# Fitting a helical minibinder to a DUF2726 domain

An exposed patch of protein strands and loops poses a mixed chemical problem: a binder has to cover greasy side chains while accommodating the polar and charged groups among them. Here the patch belongs to a DUF2726 domain-containing protein from Nostocales, and the binder is a 64-residue miniprotein with three helices. All structures and changes in binding described here are computed, and none has been measured.

Target sequence: MPLKVKRLVNAYEERMLEFLQTCVDDSYKIHTQVSLSQFCELDNSIDWELKKFFFSSNVDALITDHDYKPCLVVDFQSSYHDSDEAKERDRKKATLLALAEVPLLYSRVKDFGLLYLYSESEEVVCNLFTGKRRENAQALIRKYCEQSFSSDLRVTAC

Starting binder: GYTREELEIIVDRLIEMNGIKSADDLYRIFAEFLRRNPFSDRDRATLEEIVEEEAAQLRAAEAQ

Modelled complex:
Amino acid sequence: MPLKVKRLVNAYEERMLEFLQTCVDDSYKIHTQVSLSQFCELDNSIDWELKKFFFSSNVDALITDHDYKPCLVVDFQSSYHDSDEAKERDRKKATLLALAEVPLLYSRVKDFGLLYLYSESEEVVCNLFTGKRRENAQALIRKYCEQSFSSDLRVTAC
Amino acid sequence: GYTREELEIIVDRLIEMNGIKSADDLYRIFAEFLRRNPFSDRDRATLEEIVEEEAAQLRAAEAQ
């Protein structure tokens, strides 16, 4: 029975991964299409509905440090994420990542190549495909990655 | 509608995509862009302000 290969990511995802690579230096590694169970472990106290979702969910991009410790998830949003079912899956993913203490940012591209990079508390807008004004988005990515790195040091000091 | 920051980004991309180096090229390409892409009267007015600012910068760079 023949198997055929396909591209791992679409054109938007490819551009986002390329952009993320410009945001961090070689102290970090970028991974795509990573299942939650590869970088998180469940606690027995987790609701069974979230537990089922955990084993079937992945993230579009995971940034780790050089020891493969999770620093930041970036999930690539599209119009598929506007349905009630997709919003519910997004809420569950955000809940699990918050419990794991892994930061989460979303990205979305709209008309004219406007890239929105955002969390619950902040948003930056820039041009994904070329040009000026990418610095704010790059700085946001670096901030979240560096906060996770520093948080490990602060926890150790306690 | 768009914020001014979004409209500035749109103009910056228009300049970069088209390799615009002069104010005359900017006006020509922007006119075609507006013809292809309907904007509200408010957003169009804001875009025109941004384009004038960019054109002034291009003229100043040419004089250097």

The binder's first helix lies against the target's strand residues Leu114, Tyr116 and Val125 to Asn127, and reaches Arg133 on a target helix. The target's Phe112, on a loop, meets the binder's Tyr2, Ile10, Phe33, Asn37 and Phe39. Residues numbered above 100 always belong to the target. Each variant is compared with the baseline, the best design up to that point.

## D12E/R13L/F33W/F39A

This variant is predicted to bind worse than the starting design. Glu12 keeps the salt bridge to the target's Arg133, which Glu5 now joins, and Trp33 still meets Phe112. However, Leu13 loses the target's Phe129, and Ala39 no longer reaches Phe112. These losses may outweigh the added charge pair.

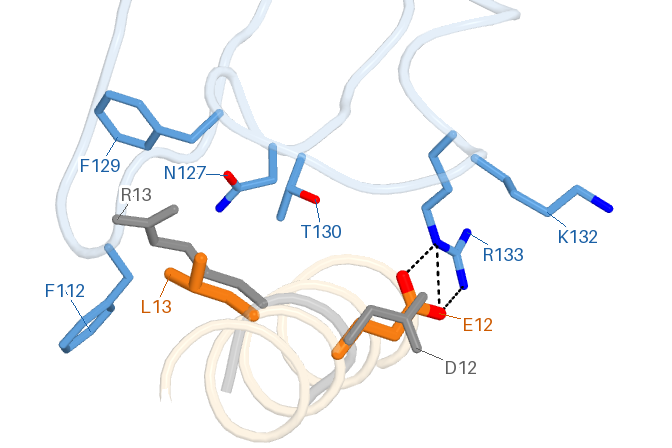
R13L and D12E near the target's Asn127, Phe129 and Arg133, with old side chains gray, new ones orange and target residues blue. These views use one predicted model apiece and draw its polar contacts as dashes; a bond that most other predictions lack is treated as absent in the text.

## D12E/I20V/E62Q

Predicted binding improves, and this variant becomes the baseline. Glu12, one methylene longer than aspartate, rests against the target's Arg133 as well as pairing with its charge, and Glu5 gains a salt bridge there too. Positions 20 and 62 lie outside the interface, so the longer acid is the likeliest cause, though it is not tested alone.

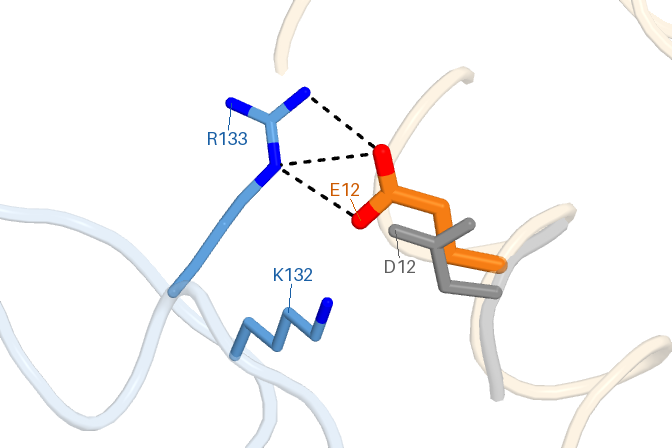
D12E beside the target's Lys132 and Arg133.

## E12D/F39L

The pair is predicted to bind far worse, so the baseline stays. Asp12 retains the salt bridge to Arg133 but loses the packing, while Leu39 drops away from Phe112. A new hydrogen bond from Tyr2 to the target's Asp111 apparently cannot compensate.

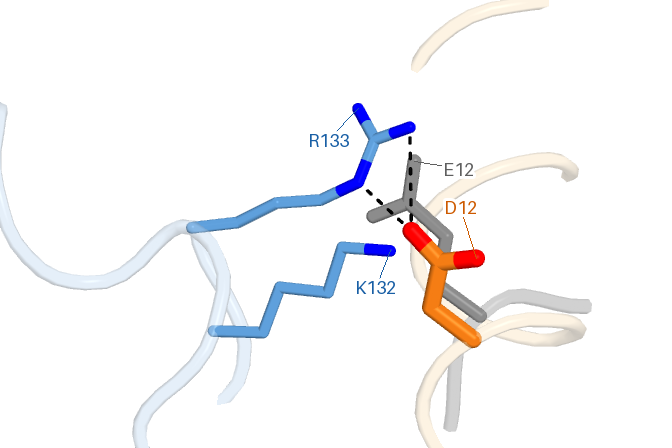
E12D beside the target's Lys132 and Arg133.

## E8Q/E12G

Much weaker binding is predicted. Both salt bridges from these first-helix positions to Arg133 disappear: neutral Gln8 only grazes it, and Gly12 has no side chain to offer. Glycine may also destabilize the helix. Elsewhere, Tyr2 bonds to Asp111 and Glu6 pairs with the target's Lys110, without rescuing the variant.

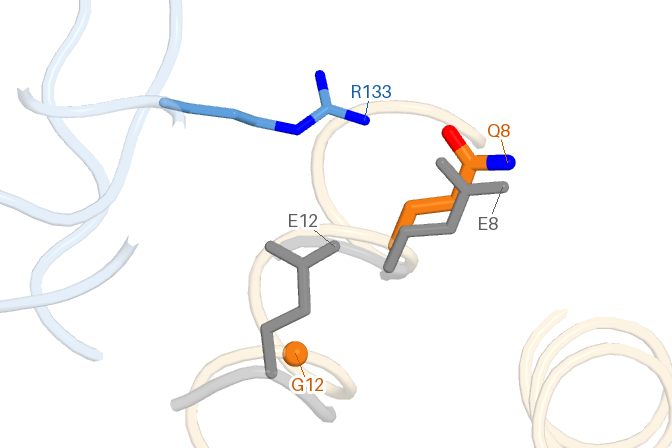
E8Q and E12G at the target's Arg133.

## E6L/I9Y

This variant is expected to bind far worse, and no reliable complex emerges. In the baseline, Glu6 hydrogen-bonds to the target's Tyr116, which leucine cannot do. Ile9 sits centrally, touching Leu114, Val125, Cys126, Asn127 and Arg133, and tyrosine may not fit that space.

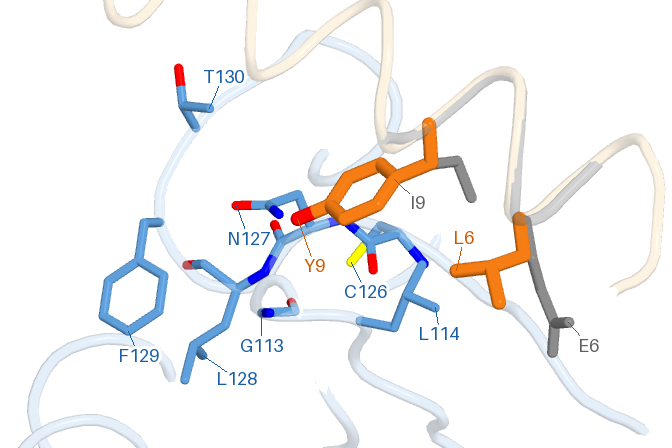
I9Y and E6L laid onto the baseline's pose, near the target's Leu114, Cys126 and Asn127.

## E6K/E12S/E16R/N37D

Predicted binding falls sharply, leaving the binder's placement uncertain. The mutations remove the acids that engage the target's Tyr116, Arg133 and Thr130–Gly131 loop. Two become positive near a site that already carries lysine and arginine, which may cause repulsion.

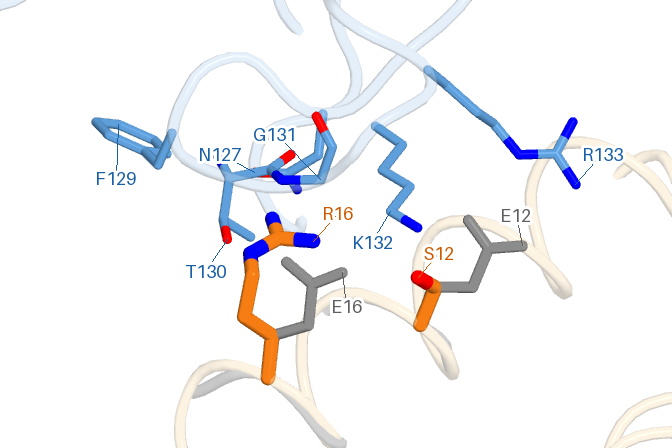
E16R and E12S laid onto the baseline's pose, near the target's Thr130, Gly131 and Arg133.

## I9L/I10L/N37D

Here the prediction is for far worse binding, with no trustworthy pose. Leucine matches isoleucine in size but branches farther from the backbone, possibly spoiling the fit of position 9 on the strands and position 10 on Phe112. Asp37 also puts a charge beside that ring.

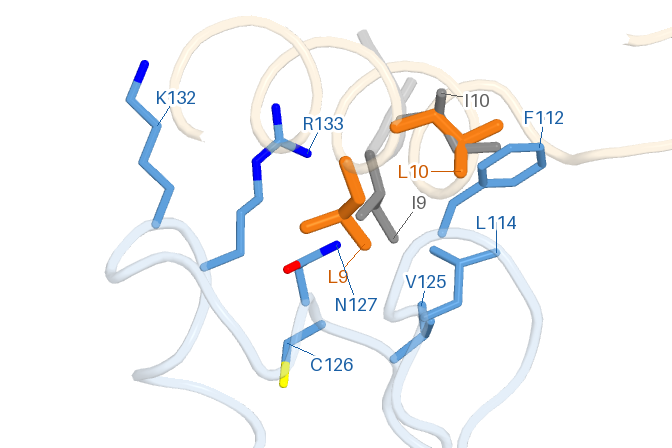
I9L and I10L near the target's Phe112, Leu114 and Val125.

## Y2Q/R13W

This variant is predicted to bind about as well as the baseline, which is retained. Gln2 loses Tyr2's contact with Phe112 and just brushes Leu114. Trp13 gives up arginine's hydrogen bond to the Phe112 backbone but still covers Phe112, Asn127 and Thr130, and Glu16 now packs against Thr130. Both swaps may be tolerated, or their effects may cancel.

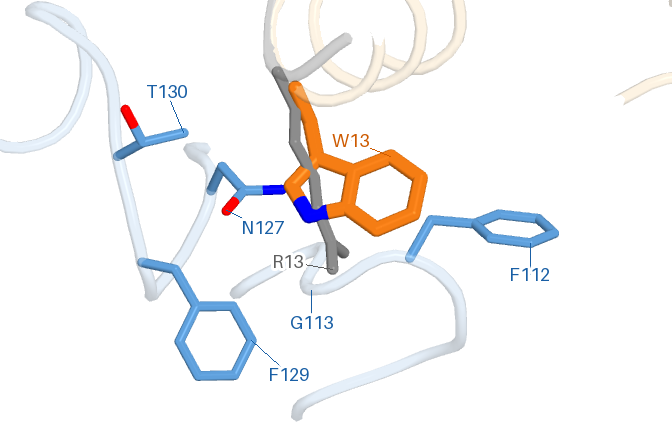
R13W among the target's Phe112, Asn127 and Thr130.

## E6R/E8D/R13Y

A large loss of binding is predicted, and the complex cannot be modelled confidently. Arg6 reverses the charge beside the target's Tyr116, Asp8 shortens an acid that reaches Arg133, and Tyr13 puts a ring by Phe112. Since position 13 can hold tryptophan, the changes to the acids are the stronger suspects.

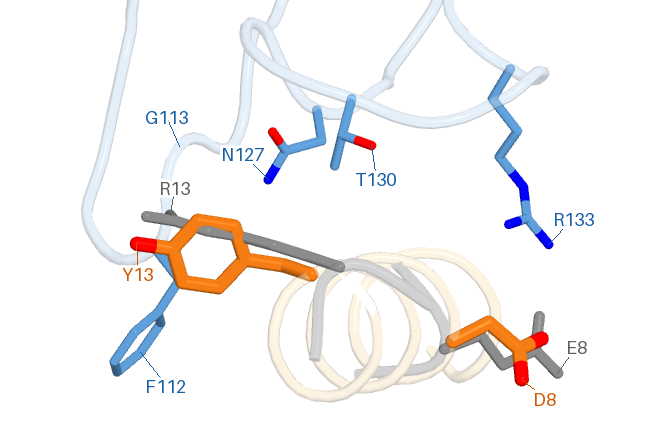
R13Y and E8D near the target's Phe112, Asn127 and Arg133.

## E6A/E16F/N37L

These mutations are predicted to weaken binding greatly, with no dependable docking. Ala6 cannot hydrogen-bond to Tyr116, nor can the Phe16 side chain bond to Thr130 or the Gly131 backbone. Leu37 replaces an asparagine that touches Phe112 and may help shape its own loop.

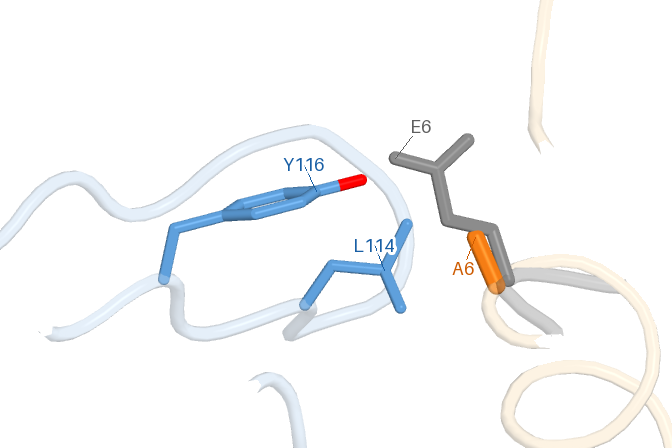
E6A beside the target's Leu114 and Tyr116.

## R13M/S22T

This variant is predicted to bind better and takes over as the baseline. Met13 lies against Phe112, Asn127 and Thr130, as arginine does, but lacks the backbone hydrogen bond. A flexible, uncharged chain may cover that surface more cheaply than a partly buried charge. Thr22, in a binder loop, makes no lasting target contact, though an indirect contribution is possible.

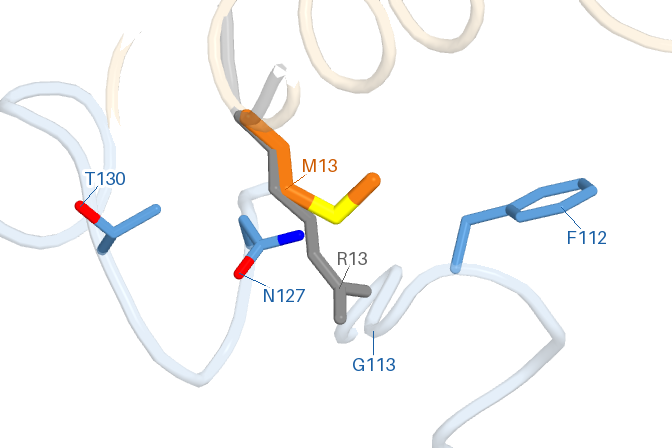
R13M among the target's Phe112, Asn127 and Thr130.

## I9W/N37L

The pair is expected to bind much worse, and its pose is unreliable. Tryptophan is probably a poor match for the space Ile9 fills between Leu114 and Asn127. Leu37 also appears in an earlier variant with no settled pose, so either mutation could be responsible.

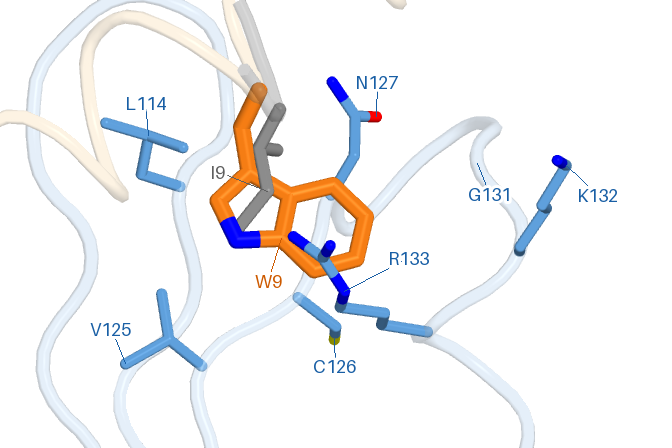
I9W near the target's Leu114, Val125, Cys126 and Asn127.

## E5I/I9E/M17N/F33Y

Far worse binding is predicted, without a credible complex. Glu9 would put a charge against the target's Leu114 and Val125, a plausible main cost. Meanwhile Ile5 cannot pair with Arg133, Asn17 shortens a side chain touching Phe129 and Thr130, and Tyr33 adds a hydroxyl near Phe112.

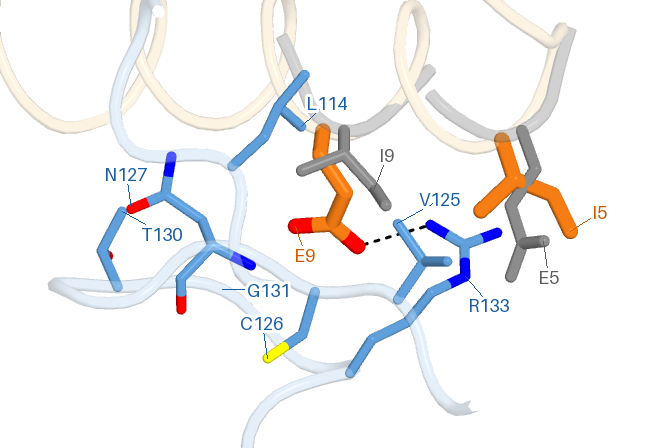
I9E and E5I near the target's Leu114, Val125 and Arg133.

## E16M/F39L

Modelled binding drops steeply. Met16 touches Gly131 but loses glutamate's hydrogen bonds to that backbone and to Thr130. Leu39 again loses Phe112, suggesting that the aromatic ring is needed to reach it. Glu12 gains a hydrogen bond to the backbone of the target's Lys132, apparently too little to offset this.

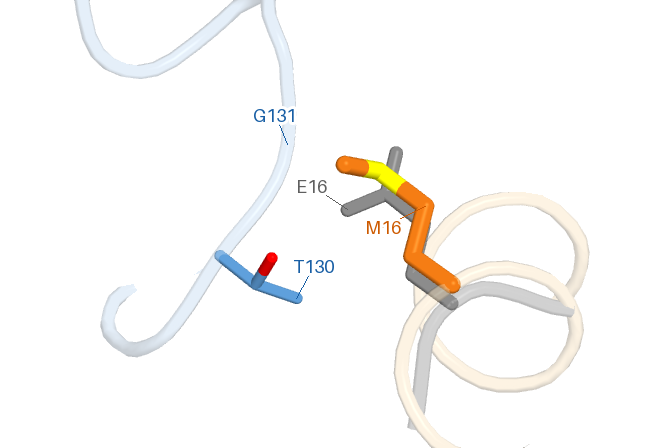
E16M at the target's Thr130 and Gly131.

## E5L/D25E/I50V/E54N

This variant is predicted to bind better and is carried forward as the baseline. Leu5 gives up the salt bridge to Arg133 and offers Val125 a nonpolar partner, while Glu8 and Glu12 still serve the arginine. The other mutations lie in the second and third helices, clear of the target. Tyr2 bonds to Asp111 and Glu6 pairs with Lys110, but both contacts also occur in E8Q/E12G, so they guarantee no gain.

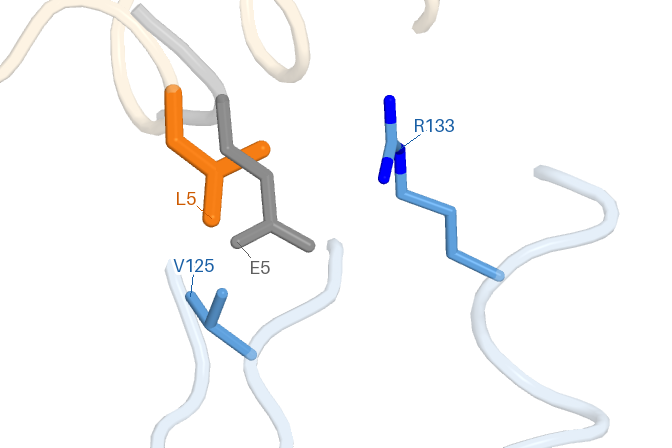
E5L beside the target's Val125 and Arg133.

## I9V/E12Y

Binding is predicted to be far worse, and the binder finds no convincing position. Valine keeps isoleucine's branching but is a carbon shorter, perhaps leaving a gap over the target's strands. Tyr12 also removes a salt bridge to Arg133.

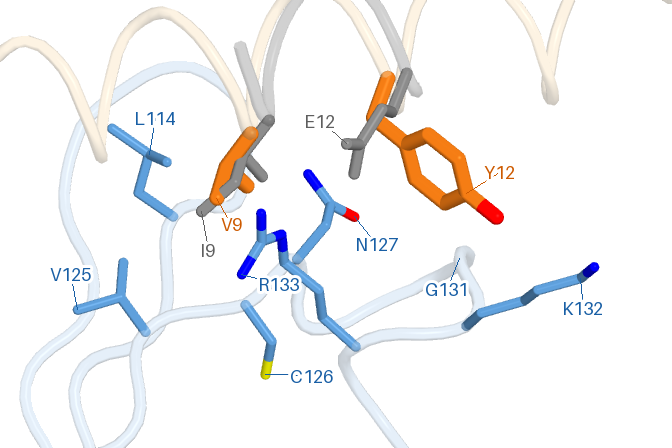
I9V and E12Y near the target's Leu114, Val125 and Arg133.

## E6Y/E12R/M13I/E16A

The variant is expected to bind much worse, with its pose in doubt. Tyr6 removes the charge that pairs with Lys110, and Arg12 would face the like-charged Arg133. Ile13 changes the shape resting on Phe112, while Ala16 trims a residue that now only skims the target.

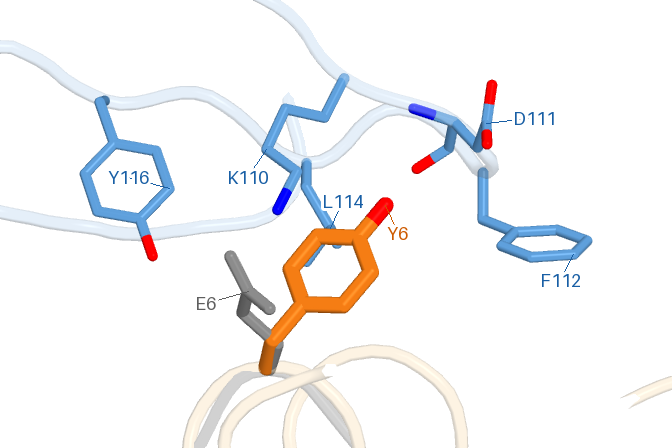
E6Y laid onto the baseline's pose, near the target's Lys110, Leu114 and Tyr116.

## Y2F/E16A/M17I

Worse binding is predicted, and the baseline stands. Phe2 still covers Phe112 and Leu114 but lacks the hydroxyl that bonds to Asp111. Ala16 packs against Thr130, and Ile17 is as marginal there as methionine. The lost hydrogen bond may matter, although the earlier Y2Q/R13W shows that tyrosine is not always essential.

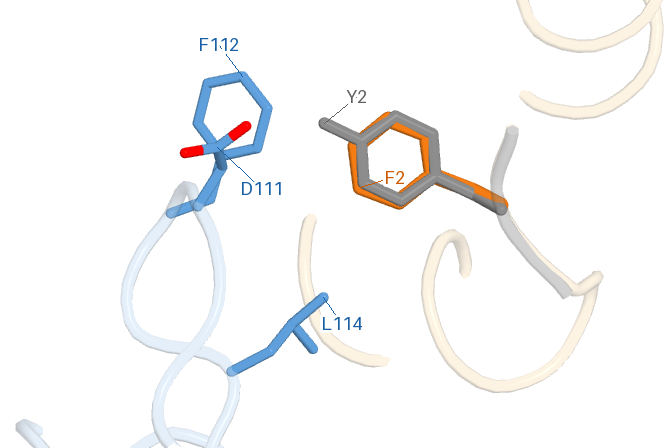
Y2F near the target's Asp111, Phe112 and Leu114.

## I10V/E12R/M17L

This combination is predicted to bind far worse and yields no reliable complex. Arg12 turns a salt bridge with Arg133 into likely repulsion. Val10 offers less surface to Phe112 and Leu114, whereas Leu17 alters only a glancing contact with Thr130.

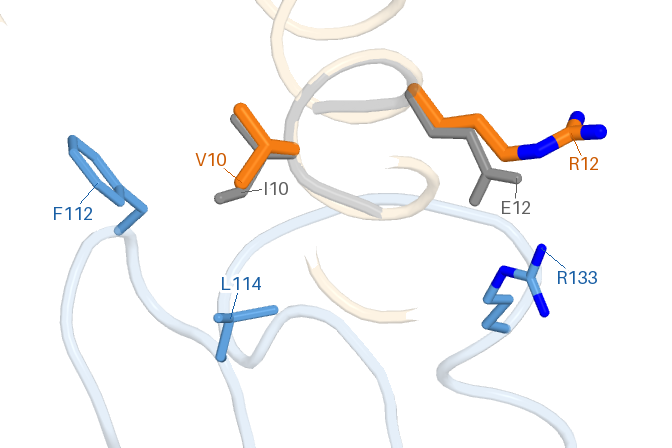
I10V and E12R laid onto the baseline's pose, near the target's Phe112, Leu114 and Arg133.

## What this target wants from a binder

The best design carries E5L/D12E/R13M/I20V/S22T/D25E/I50V/E54N/E62Q. It is predicted to bind far better than the starting design, with a confidently modelled interface.

Final binder: GYTRLELEIIVEMLIEMNGVKTADELYRIFAEFLRRNPFSDRDRATLEEVVEENAAQLRAAQAQ

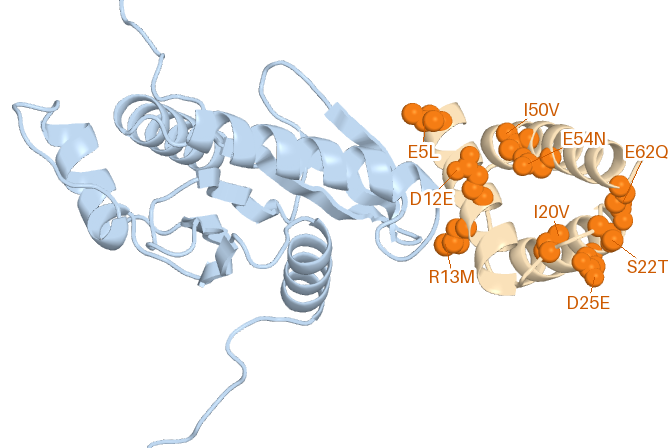
The final complex, with the target pale blue, the binder pale orange and side chains that differ from the start as orange spheres.

Because mutations come in groups, each position's role is an inference. The predictions favor a nonpolar stripe along the binder's first helix: Leu5 on the target's Val125, Ile9 across the strands, Ile10 on Phe112 and Leu114, and Met13 over Phe112, Asn127 and Thr130. The binder's Tyr2, Phe33, Asn37 and Phe39 complete the enclosure of Phe112, with Tyr2 also bonding to Asp111.

Along the edges, the predictions favor glutamates: Glu6 for the target's Lys110 and Tyr116, and Glu8 and Glu12 for Arg133. Glu16 is worth keeping too, although its contact fades in the final model.

They disfavor removing or reversing those charges, shrinking Phe39, and replacing Asn37 or either isoleucine. Every variant that alters Glu6, Ile9, Ile10 or Asn37 loses its reliable pose, even when the new side chain closely resembles the old.